# Designing a minibinder against nucleoside 2-deoxyribosyltransferase

A binder for this site on nucleoside 2-deoxyribosyltransferase, from Bacteria candidate phyla, has a mixed surface to satisfy. Hydrophobic side chains lie among acidic and basic ones on a largely helical face, so covering the nonpolar patches risks stranding a neighboring charge without water or a partner.

Target sequence: MKIFISHKFRGADKADLRIKLGEISFILEKNGHQTILYFRDKENWQTRNFPPGKVIKEAFKEIRKCDAVLALIDHRETSEGMLLEIGYAKALDKKIILLISKNLPSPTLEAIADKVLKFSNLKDFDKKLKNYGN

Starting binder, 69 residues: SKPFTEMSRKEQIKVIEAFTKESMSQLETKYKRKLSESSDKKERKALIKEFNDRAANIIDMYEYLLEQQ

The two are predicted to dock like this:
């Protein structure tokens, strides 16, 4: 599948984000998926402070080309950008995969997701991905 | 560029190594900066422990990925 990776950016530690998103995208790719990741692909792992309207419009353009959106929920606060991306993808009948930390239940997002993958570490993610055949 | 699943084993190993090296570099840069900003002994000891724990996790992921292919 071609998968758009949605994640919180504002307020996230950028080194931690780069390491975690790098691992997630790699795990997806070694399992035969193609990944679209704005922080990697459009910002080259740099903080660019592009206008939010430009960022979300580019995200929508990429989501239209994807089969699925994978949303990473690893912070208590959900970002506006993530909610807009998930809602847009849902309206387009794209597959919604929720990758969510075990300690951060999100009942509304879990209810609208096509798959919910709860994780404690990214080996958990890899193992669950193999079991689903995604 | 070629999808990972279409790469040779040699190519796959090189991608895993490059990815692991980059992750470690990011972690090192972060903790070198944090240590340069800290003078408290207890805080510095906690930072070194955090670095070591996280570095061990990066290496563990590397070994896990190599065992898969």
């Amino acid at each position: 599948m071609k998968i758009f990776i949605s994640h919180k950016f504002r307020g996230a530690d950028k080194a931690d984000l780069r390491i975690k998103l790098g691992e997630i995208s790699f795990i997806l790719e070694k399992n035969g998926h193609q990944t679209i990741l704005y922080f990697r692909d459009k910002e080259n792992w740099q903080t660019r402070n592009f206008p939010p309207g430009k960022v979300i419009k580019e995200a929508f353009k990429e989501i239209r080309k994807c089969d699925a959106v994978l949303a990473l929920i690893d912070h208590r606060e959900t970002s506006e950008g993530m909610l807009l991306e998930i809602g847009y993808a849902k309206a387009l009948d794209k597959k919604i995969i929720l990758l969510i930390s075990k300690n951060l239940p999100s009942p509304t997002l879990e209810a609208i997701a096509d798959k919910v993958l709860k994780f404690s570490n990214l080996k958990d993610f890899d193992k669950k991905l193999k079991n689903y055949g995604n | 560029s070629k999808p990972f699943t279409e790469m040779s084993r040699k190519e796959q190993i090189k991608v895993i190594e490059a990815f692991t090296k980059e992750s470690m570099s990011q972690l090192e840069t972060k903790y070198k900066r944090k240590l340069s900003e800290s003078s408290d002994k207890k805080e510095r000891k906690a930072l070194i422990k955090e670095f070591n724990d996280r570095a061990a996790n990066i290496i563990d992921m590397y070994e896990y990925l190599l065992e898969q292919q």

All structures and binding outcomes here are computer predictions, not measurements. Each variant is made from the current lead, initially the starting binder, and compared with it.

## Around target Phe26 and Ile19

The first variant changes phenylalanine 4 to tyrosine and phenylalanine 19 to tyrosine, which is predicted to be harmless but no help. In the binder's opening loop, Tyr4 lies against target Phe26 and Lys30 as Phe4 does. On its first helix, Tyr19 keeps the packing on target Gly22 and Glu23 and adds a hydrogen bond to Glu23. The hydroxyls appear to fit without net benefit, and the lead is unchanged.

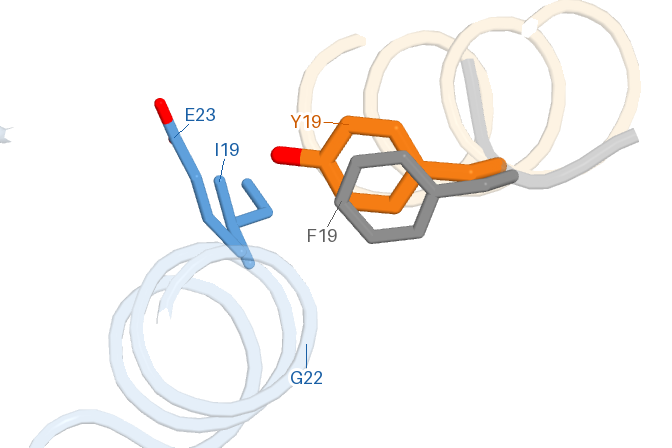
Phenylalanine 19 to tyrosine beside target Ile19, Gly22 and Glu23, with the old side chain gray, the new one orange and target residues blue. Each close-up shows one of several predicted models, with close polar atoms joined by dashes; the text follows the consensus of the predictions, so the two can differ.

Changing leucine 65 to tyrosine and glutamine 68 to leucine is predicted to improve binding. On the binder's second helix, Leu65 rests on target Phe26 and Lys30, whereas Tyr65 covers Phe26 and Ile27. In the binder's tail, Leu68 trades a hydrogen bond to target Lys130 for packing on target Lys30. A broad ring plausibly suits this hydrophobic patch, though the two effects cannot be separated. Both replacements enter the lead.

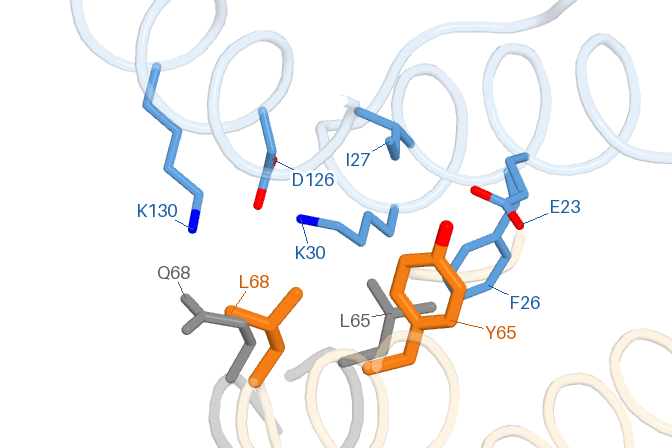
Leucine 65 to tyrosine and glutamine 68 to leucine, with target Phe26, Ile27, Lys30 and Lys130.

Isoleucine 16 to arginine together with tyrosine 65 to aspartate is predicted to destabilize the complex severely. In the lead, Ile16 on the binder's first helix and Tyr65 on its second both touch target Phe26. The variant has no reliable docked structure, but surrounding an aromatic ring with charged groups probably removes useful hydrophobic burial.

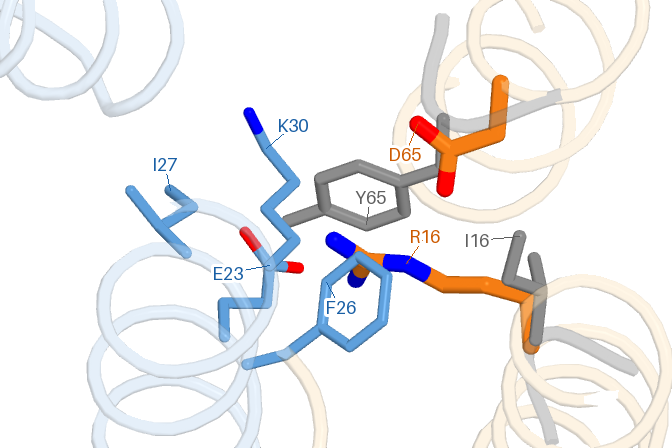
Isoleucine 16 to arginine and tyrosine 65 to aspartate, overlaid on the lead's pose near target Phe26 and Ile27.

With phenylalanine 4 to glutamine alone, the design is a much poorer predicted binder. The model can no longer place it with confidence. Binder Phe4 packs against target Phe26 and Lys30, and a flexible amide is probably a weak substitute for a ring that tyrosine preserves.

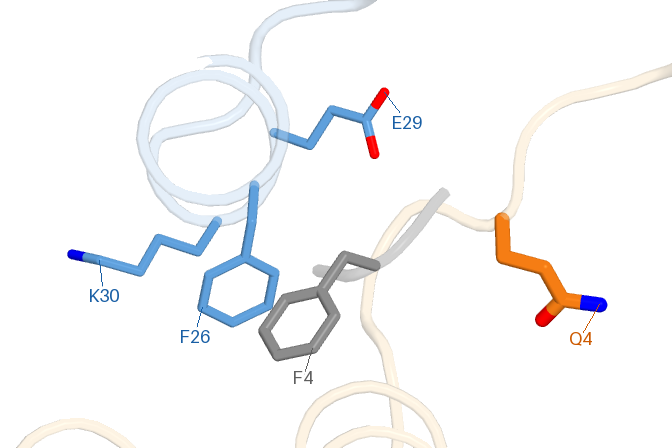
Phenylalanine 4 to glutamine, overlaid on the lead's pose beside target Phe26, Glu29 and Lys30.

Serine 23 to alanine is predicted to be very harmful. Ser23, on the binder's first helix, sits against target Ile19, and the variant yields no dependable pose. Alanine normally suits both helices and hydrophobic neighbors, so the contacts do not explain this result.

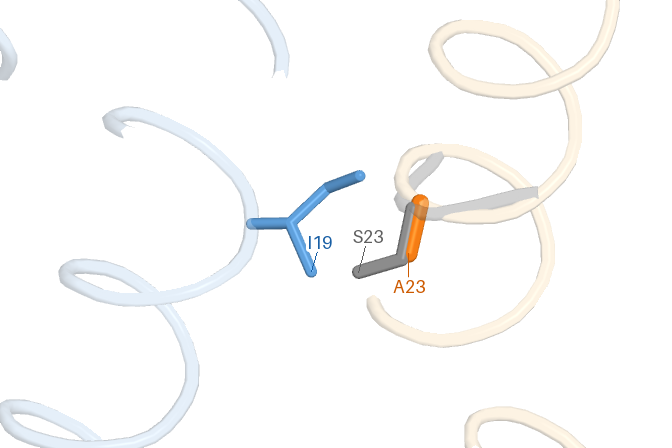
Serine 23 to alanine, overlaid on the lead's pose next to target Ile19.

## Target Asp13, Asp16 and the neighboring helix

Threonine 5 to serine combined with lysine 30 to threonine is predicted to impair binding greatly. Binder position 5, in the opening loop, only grazes the target either way. Lys30, on the binder's first helix, forms salt bridges with target Asp13 and Asp16, while the shorter Thr30 keeps only the packing on Ala15. Binder Lys34 picks up Asp13, but binder Ser23 and Gln26 leave target Ile19. Lost pairing with Asp16 and looser packing may both contribute.

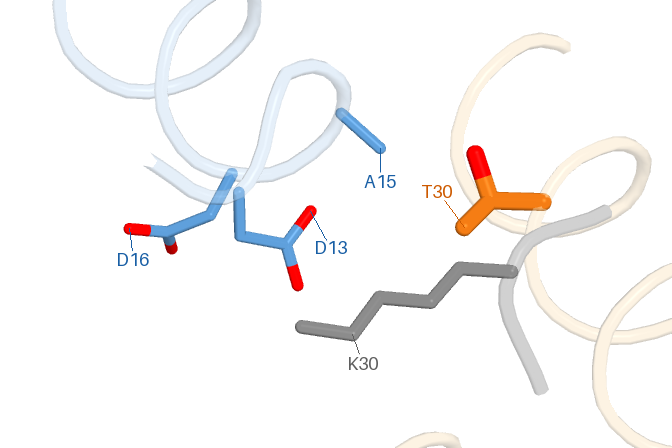
Lysine 30 to threonine, with target Asp13, Ala15 and Asp16.

A variant with leucine 27 to isoleucine and leucine 68 to asparagine is a far poorer predicted binder. In the lead, first-helix Leu27 packs on target Ile19 and Leu68 on target Lys30. No trustworthy pose shows what happens afterward. Isoleucine branches closer to the backbone and may fit badly, but Asn68 could also be responsible.

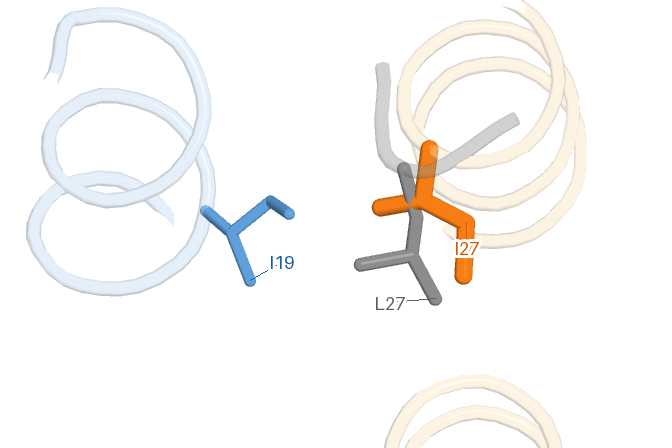
Leucine 27 to isoleucine, overlaid on the lead's pose beside target Ile19.

Lysine 30 to leucine with leucine 68 to methionine is predicted to destabilize the complex. Binder Met68 keeps the packing on target Lys30. Binder Leu30 lies against target Asp16 and Ile19 without the former salt bridges, likely leaving the Asp16 carboxylate an unsuitable nonpolar neighbor. Binder Arg33 now pairs with target Asp13, but binder Phe4 loses target Phe26.

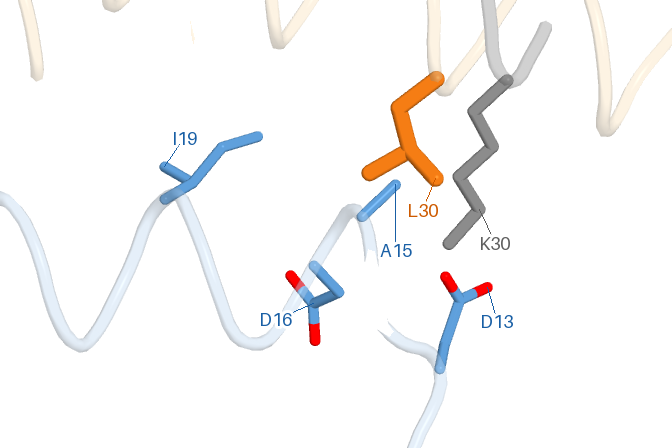
Lysine 30 to leucine, with target Asp13, Ala15, Asp16 and Ile19.

Glutamine 26 to isoleucine plus tyrosine 65 to valine is predicted to be very harmful. On the binder's first helix, Gln26 packs on target Arg18 and Ile19, while Ile26 shifts to Ala15 and Arg18. Binder Leu27 also loses Ile19. Binder Val65 gives up target Phe26 and Ile27 and only brushes Lys30. Both hydrophobic patches thus lose cover, and either loss could matter.

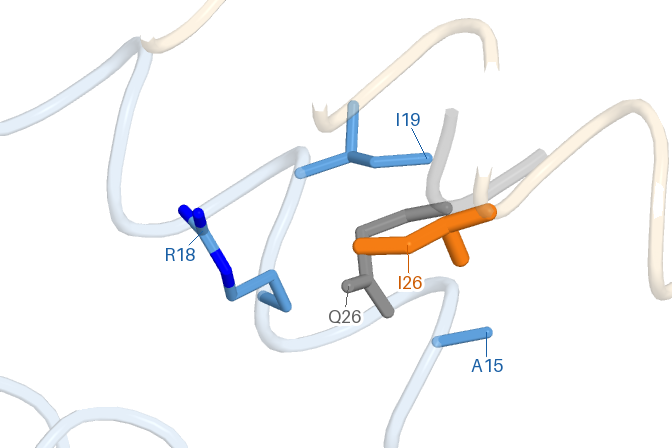
Glutamine 26 to isoleucine, with target Ala15, Arg18 and Ile19.

## The aromatic patch and the charged edges

Phenylalanine 19 to glutamine together with leucine 68 to glutamine is predicted to stabilize the complex. Binder Phe19 lies over target Gly22 and Glu23, whereas Gln19 packs on Phe26. Restored binder Gln68 exchanges packing for hydrogen bonds to target Lys30 and Asp126. An amide can both donate and accept, which suits these opposite charges, although neither replacement is tested alone. Both are carried forward.

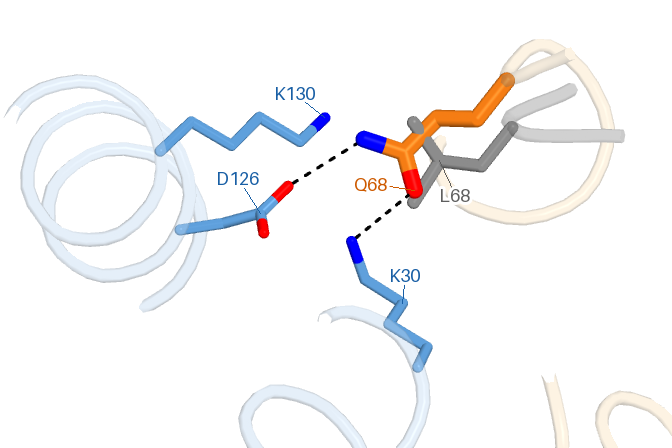
Leucine 68 to glutamine, with target Lys30, Asp126 and Lys130.

Phenylalanine 4 to tyrosine, now paired with leucine 27 to glutamate, is predicted to impair binding severely. The lead's Phe4 covers target Phe26 and Lys30 and its Leu27 covers Ile19, but the variant's placement is uncertain. Since Tyr4 is tolerated in an earlier background, suspicion falls on Glu27, which would bring a charge to a hydrophobic contact.

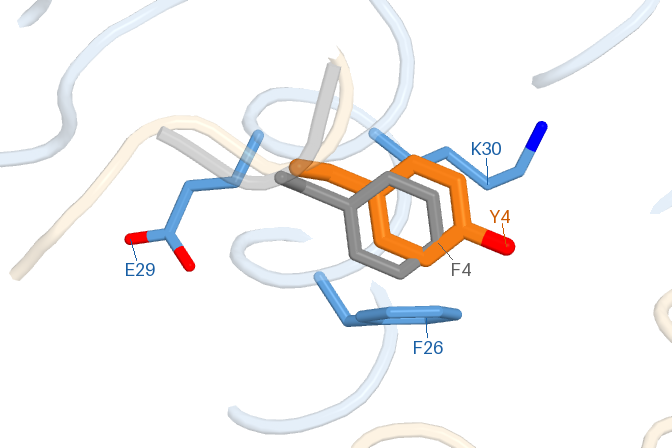
Phenylalanine 4 to tyrosine, overlaid on the lead's pose beside target Phe26, Glu29 and Lys30.

Aspartate 60 to glutamate leaves predicted binding about the same. On the binder's second helix, either acid forms a salt bridge with target Lys123, and the longer one also packs against it. A flexible lysine can presumably reach both. The lead keeps Asp60.

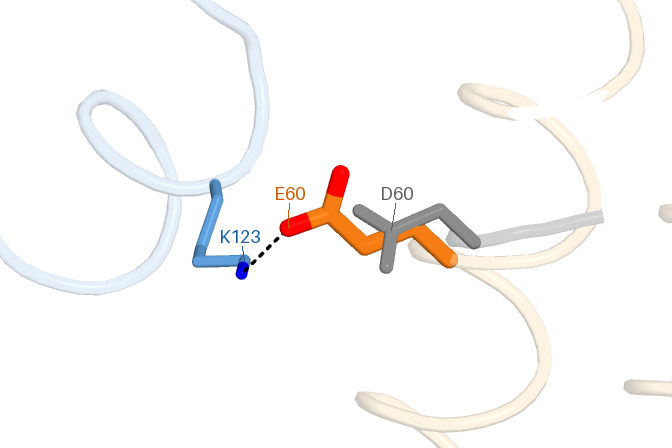
Aspartate 60 to glutamate, with target Lys123.

Lysine 30 to asparagine is predicted to be harmless, with no real gain. Binder Asn30 still packs on target Ala15 and replaces the salt bridges to Asp13 and Asp16 with a hydrogen bond to Asp16. The threonine and leucine variants lack such a bond, which suggests that a polar partner for Asp16 matters more than charge itself. The lead retains Lys30.

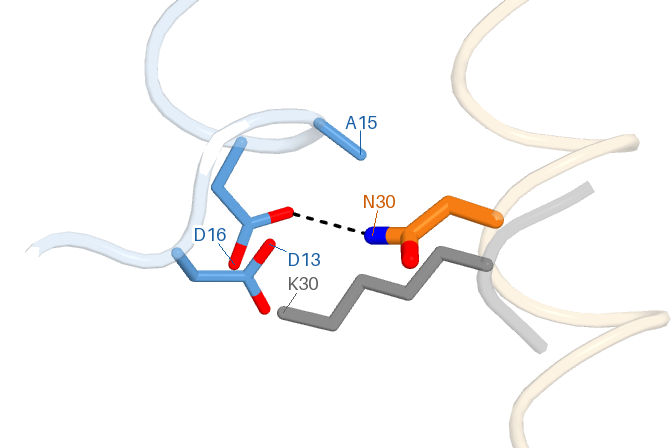
Lysine 30 to asparagine, with target Asp13, Ala15 and Asp16.

## Around target Glu23

Glutamine 19 to histidine gives a better predicted binder. Binder His19 keeps the packing on target Phe26 and adds packing and a hydrogen bond with Glu23. Binder Tyr65 now also packs on and hydrogen-bonds to Glu23, while binder Val15 and Ile16 leave Phe26. Tyr19 bonded to Glu23 without a predicted gain, so the advantage may lie in a compact polar ring that engages both target residues. His19 joins the lead.

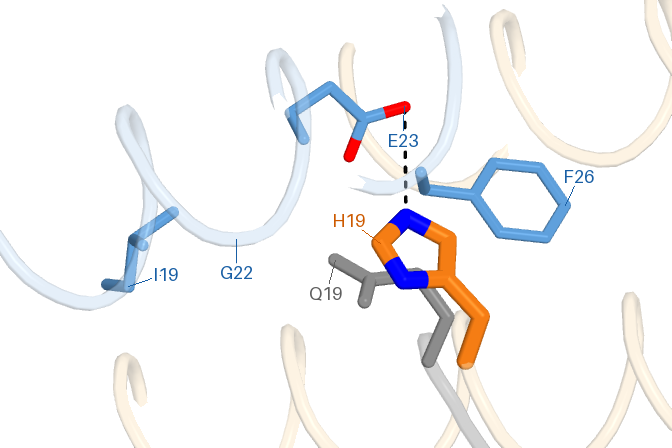
Glutamine 19 to histidine, with target Ile19, Gly22, Glu23 and Phe26.

Threonine 5 to tryptophan with methionine 61 to glutamine is predicted to destabilize the complex greatly. Binder Trp5 settles on target Gly32, which Thr5 scarcely reaches. On the binder's second helix, Met61 packs on target Leu122 and Lys123, whereas Gln61 makes only glancing contact with them and Glu23. Lost hydrophobic packing is a likely cause, though the bulky tryptophan may contribute.

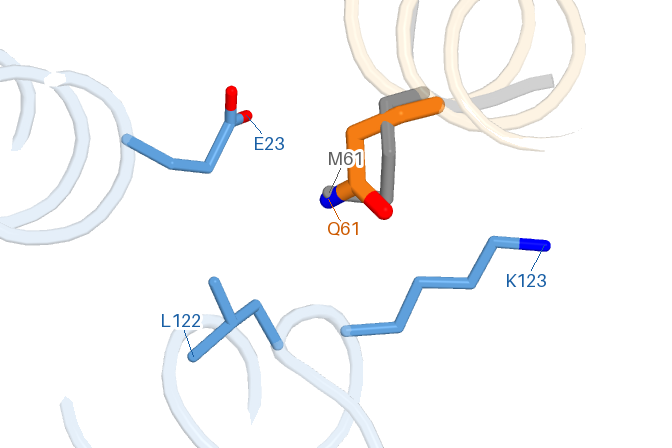
Methionine 61 to glutamine, with target Glu23, Leu122 and Lys123.

Serine 23 to lysine is predicted to be harmful. In the current lead, binder Ser23 only skims target Ile19 and Glu23. Binder Lys23 hydrogen-bonds to the Ile19 backbone, but binder Leu27 loses its packing on Ile19 and binder Glu22 its salt bridge to target Arg18. The long side chain may displace its neighbors, though bulk cannot account for the alanine result.

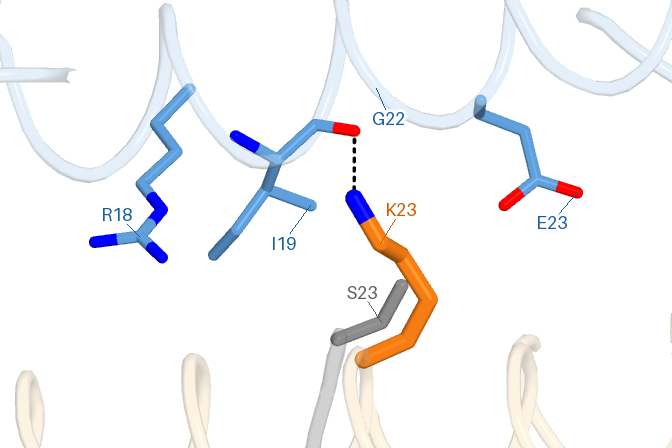
Serine 23 to lysine, with target Arg18, Ile19, Gly22 and Glu23.

## The complete interface

The best design differs from the start by phenylalanine 19 to histidine and leucine 65 to tyrosine, with Gln68 back in place. It is a far better predicted binder than the starting design, and its interface is modelled with confidence.

Final sequence: SKPFTEMSRKEQIKVIEAHTKESMSQLETKYKRKLSESSDKKERKALIKEFNDRAANIIDMYEYYLEQQ

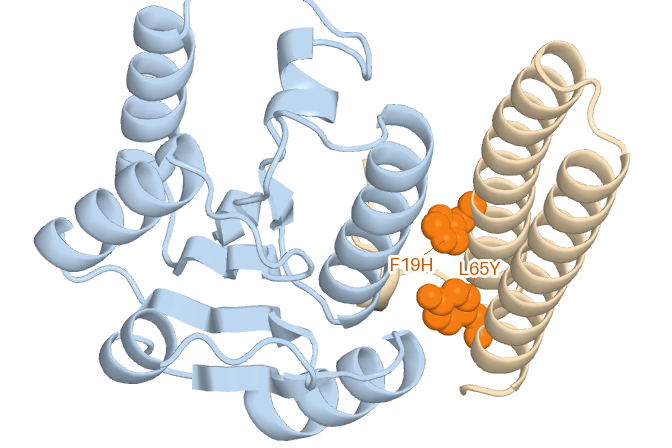
The final complex, with the target pale blue, the binder pale orange and side chains that differ from the start as orange spheres.

The predictions favor rings around target Phe26: an aromatic at binder position 4, and His19 and Tyr65, whose polar groups also satisfy target Glu23. They favor keeping binder Leu27 and Gln26 against target Ile19, and Met61 against Leu122 and Lys123, although that evidence comes from paired replacements. Binder position 23 does best as serine, for reasons that remain unclear.

At the edges, the predictions favor polar partners: lysine or asparagine at binder position 30 for target Asp16, either acid at 60 for target Lys123, and probably glutamine at 68 between target Lys30 and Asp126. Binder Glu22, Arg54 and Tyr64 meet target Arg18, Asp16 and Asp126, respectively, but are never varied. The predictions argue against putting charges on the hydrophobic patches, shrinking the rings at binder positions 4 and 65, and leaving position 30 without a polar bond to target Asp16.